Scientist: The target is a DUF3168 domain-containing protein from Enterococcus. The site is mostly loops, with some helix alongside, and the binder is an antibody Fv.

Target: MVKEPDQELYDEVFKICQDLGYSVFTYLPPDNTPYPFVYIGESQELPSATKSIIVGTIQLSVHIYGLHTKRKQVSDMKGAIMQELRKFRQSKSFNWKILNNNTQPQMLQDTTTNTALWHCVIPLEMRFY

Starting design: VH: EVQLVESGGGLVQPGGSLRLSCAASGFTFSKYQMSWVRQAPGKGLEWVSVIYTGDQTYYADSVKGRFTISRHNSKNTLYLQMNSLRAEDTAVYYCARGSQIFGVWGQGTTVTVSS VL: DIVMTQSPSFLSASVGDRVTITCRASQGIINGLAWYQQKPGKAPKLLIYAASLLQSGVPSRFSGSGSGTEFTLTISSLQPEDFATYYCQQGYYLPPVTFGQGTKLEIK

Colleague: All the structures and binding outcomes here are computed, not measured. Numbering runs sequentially along each chain rather than following an antibody scheme.

Scientist: Heavy-chain S99I with light-chain I29V: good idea or bad for binding?

Colleague: Neither; predicted binding holds steady, so the starting design remains the incumbent, our best so far. Heavy-chain Ser99 hydrogen-bonds to target Ser23, whereas isoleucine only grazes target Gly21 and Ser23. Light-chain position 29 makes no lasting contact either way.

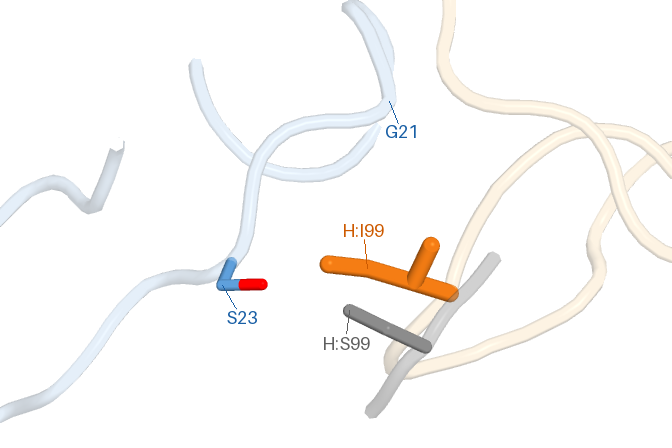
Heavy-chain S99I beside target Gly21 and Ser23, with the old side chain gray, the new one orange and target residues blue. These views use one predicted model apiece and draw its polar contacts as dashes; the description keeps to bonds found in a majority of the models.

Scientist: Is the light-chain A50S mutant stronger or weaker than the incumbent?

Colleague: Weaker, by prediction. Both side chains rest against target Phe14, but light-chain Leu53 loses its contact with that ring. A polar hydroxyl may suit this greasy spot poorly.

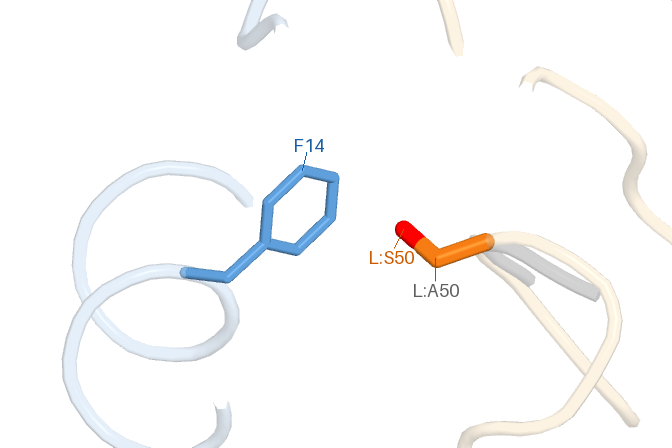
Light-chain A50S beside target Phe14.

Scientist: Any benefit from heavy-chain Q33N with light-chain I30Y?

Colleague: Yes, a predicted benefit, and this becomes the incumbent. Light-chain Tyr30 lies against target Tyr27 as isoleucine did, perhaps matching it better with a broad ring. Heavy-chain Gln33 skimmed target Gly21, Ser23 and Pro36; the shorter asparagine skims only Ser23. Neither change can be credited alone.

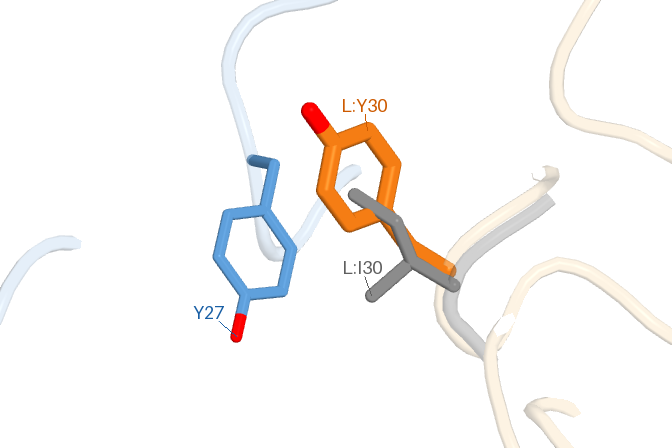
Light-chain I30Y beside target Tyr27.

Scientist: Where does light-chain Y30D plus N31Y land relative to the new incumbent?

Colleague: Below it in predicted binding. Light-chain Asp30 still meets target Tyr27 and adds a hydrogen bond to target Thr26. Light-chain Asn31 touched and hydrogen-bonded to that threonine, while its replacement finds no steady partner.

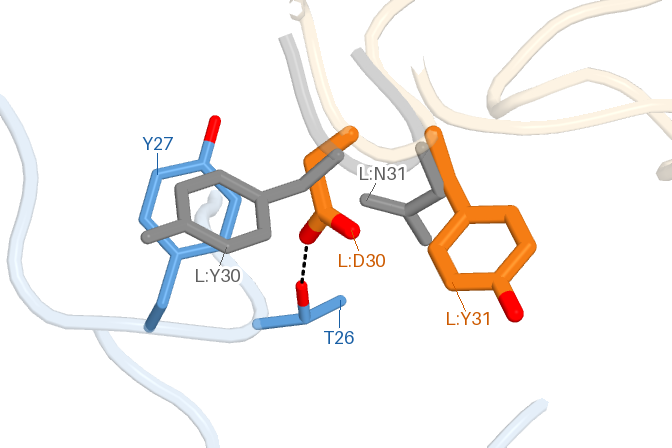
Light-chain Y30D and N31Y beside target Thr26 and Tyr27.

Scientist: What is the net effect of heavy-chain Y52K?

Colleague: A large predicted loss. The tyrosine sat against target Pro34, a typical pairing of aromatic ring and proline. Lysine instead forms a salt bridge with target Glu42, and the antibody docks differently, suggesting the ring helps set its position.

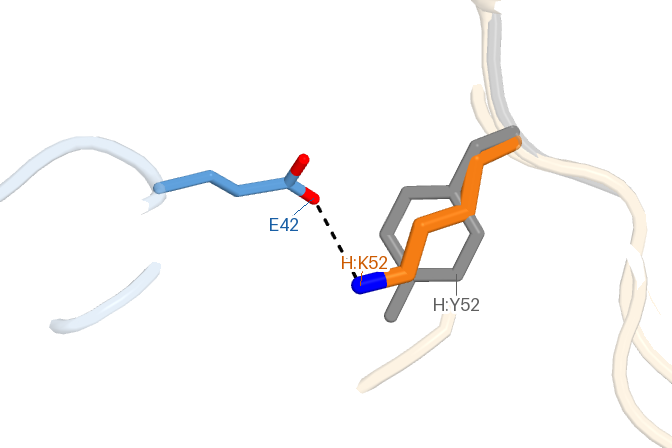
Heavy-chain Y52K beside target Glu42, with the old binder laid onto the new pose.

Scientist: Would light-chain Y30R bind more weakly or more strongly?

Colleague: More weakly, the prediction says. Arginine still lies against target Tyr27, so ring against ring may simply fit better. Elsewhere, heavy-chain Asn33 gains a hydrogen bond to the target backbone at Gly21, while heavy-chain Tyr32 loses one at Asp19.

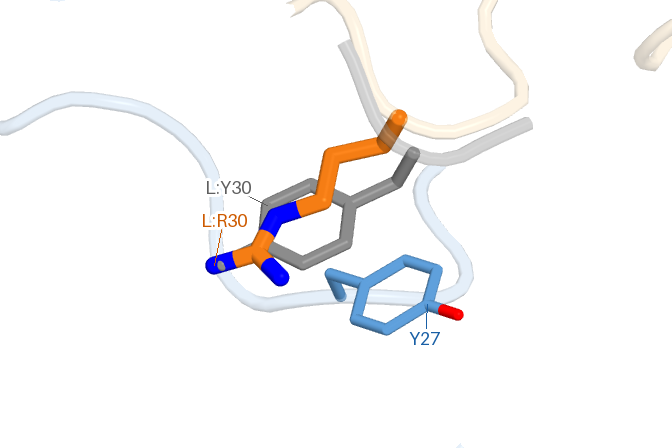
Light-chain Y30R beside target Tyr27.

Scientist: Light-chain N31Y by itself: good idea or bad?

Colleague: Neither, really; modelled binding holds, and the incumbent stays. The mutant trades a hydrogen bond and packing with target Thr26 for packing with target Tyr27. That points to Y30D as the likelier cause of the earlier pair's loss.

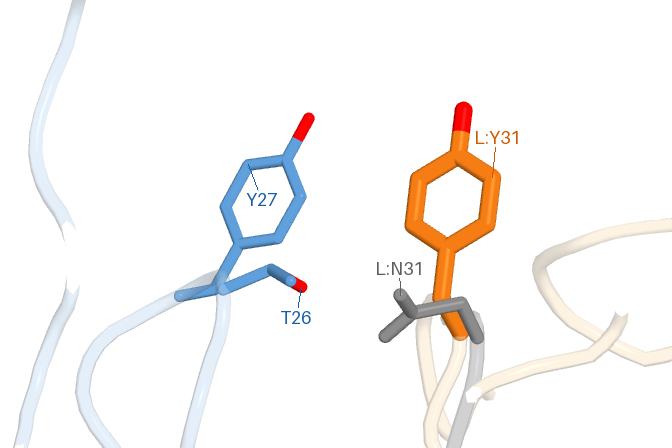
Light-chain N31Y beside target Thr26 and Tyr27.

Scientist: Is light-chain N31K with L94N a stronger or weaker binder?

Colleague: Far weaker, as modelled. Light-chain Lys31 gives up target Thr26 without finding another partner. Light-chain Leu94 leaned on target Phe25, whereas polar asparagine only brushes target Phe25, Thr33 and Pro34. Either change, or both, could be responsible.

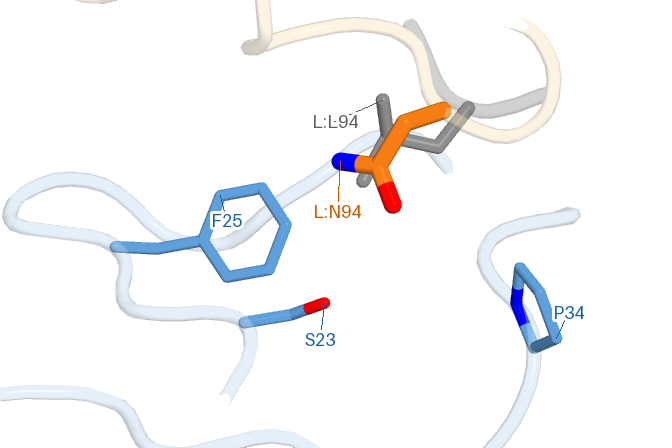
Light-chain L94N beside target Ser23, Phe25 and Pro34.

Scientist: Any benefit from heavy-chain Y32F with light-chain Y93N?

Colleague: No predicted benefit or harm, so neither is kept. Without the hydroxyl, heavy-chain Phe32 loses the hydrogen bond to target Asp19's backbone but still covers target Leu20 and Gly21. Light-chain Asn93 keeps tyrosine's contact with target Pro30. Light-chain Leu94 also slips off target Phe25, so that contact may be dispensable.

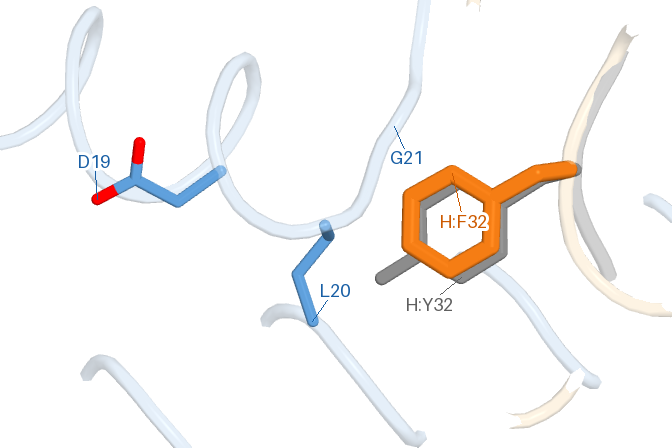
Heavy-chain Y32F beside target Asp19, Leu20 and Gly21.

Scientist: Where does light-chain G32L land?

Colleague: Above the incumbent in predicted binding, so it takes over. Glycine had no stable contact; leucine nestles against target Phe14 and Phe25, plausibly filling a hydrophobic gap. The heavy chain gains hydrogen bonds to the target backbone, from Asn33 to Gly21 and from Ser99 to Gly21 and Ser23, while losing the one from Tyr32 to Asp19.

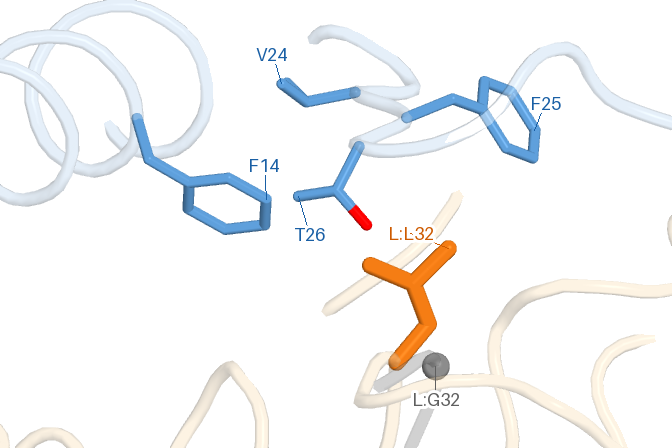
Light-chain G32L among target Phe14, Val24, Phe25 and Thr26.

Scientist: What is the net effect of heavy-chain Y52N with light-chain Y49F?

Colleague: A large computed loss. Heavy-chain Tyr52 lay against target Pro34 and Pro36, and light-chain Tyr49 against target Phe14, Lys15 and Gln18. The mutant cannot be placed reliably, so its contacts are unknown. Removing the heavy-chain ring is a suspect, given Y52K.

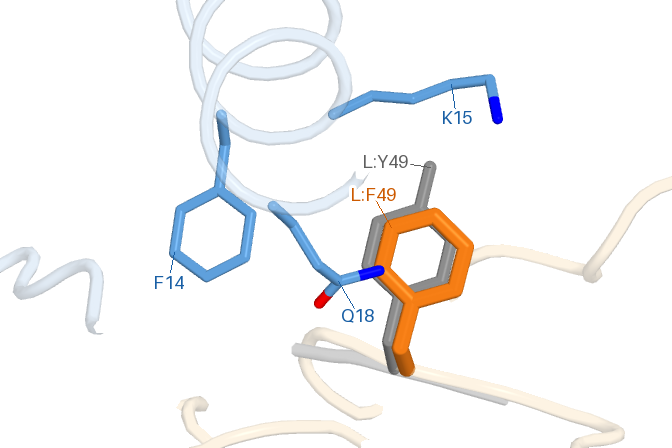
Light-chain Y49F beside target Phe14, Lys15 and Gln18, with the mutant laid onto the earlier pose.

Scientist: Would heavy-chain Y32D plus G98D weaken binding or strengthen it?

Colleague: It is expected to weaken it greatly. Heavy-chain Tyr32 covered target Leu20 and Gly21, and heavy-chain Gly98 just reached the latter. No dependable docking emerges, though two new negative charges near target Asp19 could be unfavorable.

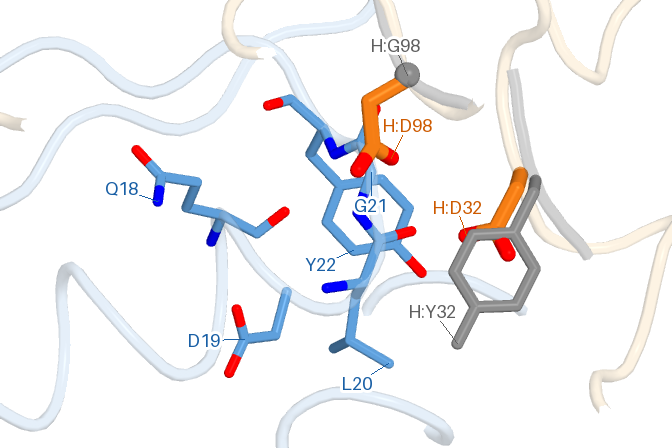
Heavy-chain Y32D and G98D near target Gln18 through Tyr22, with the mutant laid onto the earlier pose.

Scientist: Heavy-chain G54L with Y58M: good idea or bad?

Colleague: Predicted binding drops sharply. Heavy-chain Gly54's backbone hydrogen bond to target Lys70 gives way to leucine packing, while methionine keeps tyrosine's contact with target Pro34. Heavy-chain Asn33 and Gln56 lose hydrogen bonds to target Gly21 and Gln73, respectively, and heavy-chain Tyr52 leaves target Pro36. Light-chain Asn31 gains packing against target Thr26. The loop may need glycine's flexibility, tyrosine's ring, or both.

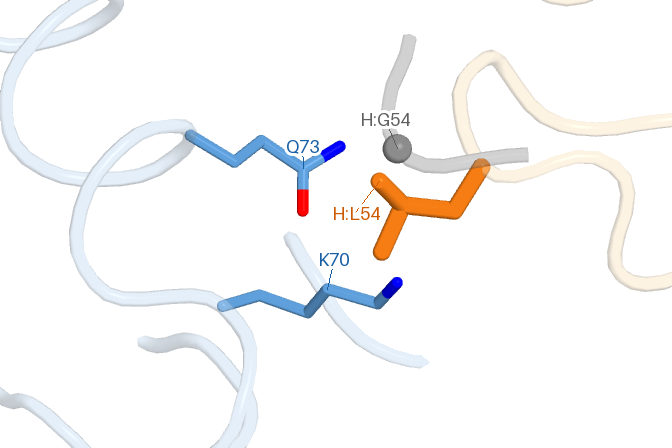
Heavy-chain G54L beside target Lys70 and Gln73.

Scientist: Is light-chain P96S stronger or weaker?

Colleague: About on par in the prediction, so it isn't kept. Neither residue steadily touches the target. Heavy-chain Tyr32 regains its bond to target Asp19, while the heavy-chain Asn33, Tyr52 and Gln56 contacts just mentioned disappear again. Their loss alone therefore seems not to explain the previous drop.

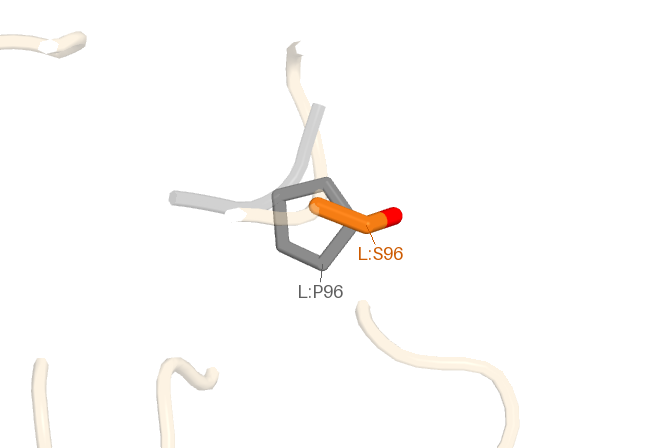
Light-chain P96S, with no target residue close enough to draw.

Scientist: Any benefit from heavy-chain Y32R with G98T?

Colleague: None; it's a predicted liability. Arginine keeps the packing against target Leu20 and Gly21 and adds hydrogen bonds to the target backbone at Asp19 and Leu20. Threonine, like glycine, only grazes target Gly21. However, heavy-chain Ser99 loses its bonds to the backbone of target Gly21 and Ser23, perhaps because the added bulk shifts its loop.

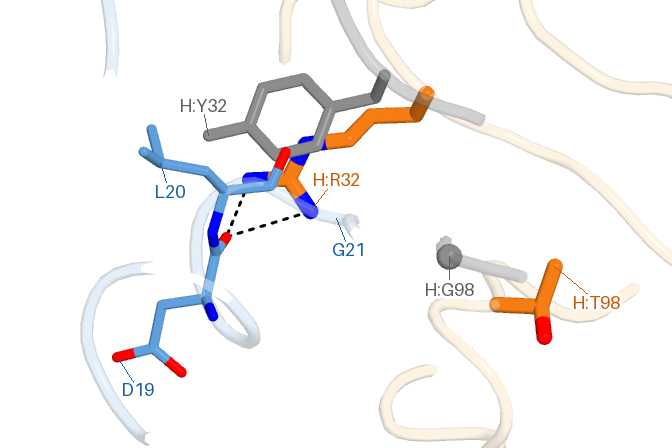
Heavy-chain Y32R and G98T beside target Asp19, Leu20 and Gly21.

Scientist: Where does heavy-chain D55G land?

Colleague: On par, as computed, and the incumbent stays. Neither residue holds a target contact. Elsewhere, contacts with target Phe14, Asp19 and Thr26 appear while others with target Gly21, Pro36 and Lys70 vanish, possibly balancing out.

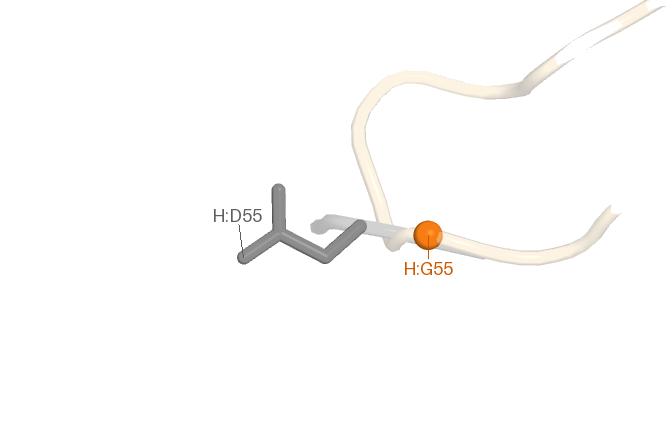
Heavy-chain D55G, with no target residue close enough to draw.

Scientist: Which design comes out best overall?

Colleague: The one carrying heavy-chain Q33N and light-chain I30Y and G32L. It is predicted to bind far better than the start, with a confidently modelled interface.

Final design: VH: EVQLVESGGGLVQPGGSLRLSCAASGFTFSKYNMSWVRQAPGKGLEWVSVIYTGDQTYYADSVKGRFTISRHNSKNTLYLQMNSLRAEDTAVYYCARGSQIFGVWGQGTTVTVSS VL: DIVMTQSPSFLSASVGDRVTITCRASQGIYNLLAWYQQKPGKAPKLLIYAASLLQSGVPSRFSGSGSGTEFTLTISSLQPEDFATYYCQQGYYLPPVTFGQGTKLEIK

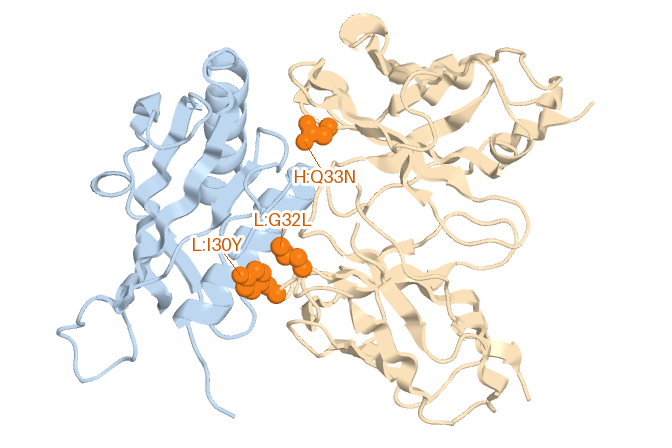
The whole final complex, target pale blue and binder pale orange, with side chains that differ from the start as orange spheres.

Scientist: So what does this target want from a binder?

Colleague: The predictions favor hydrophobic cover for its aromatic residues: light-chain Leu32 against target Phe14 and Phe25, small nonpolar light-chain Ala50 against target Phe14, and light-chain Tyr30 against target Tyr27. They also favor a ring at heavy-chain 52 against target Pro34 and Pro36, and either tyrosine or phenylalanine at heavy-chain 32 over target Leu20 and Gly21. Heavy-chain Ser99 and Gln100 add hydrogen bonds to the target's loop backbone.

They disfavor charge at light-chain 30, a hydroxyl at light-chain 50, and polar replacements for heavy-chain Tyr52. More tentatively, since the changes came in pairs, they favor keeping heavy-chain Gly54, Tyr58 and Gly98, and avoiding lysine at light-chain 31 and asparagine at light-chain 94.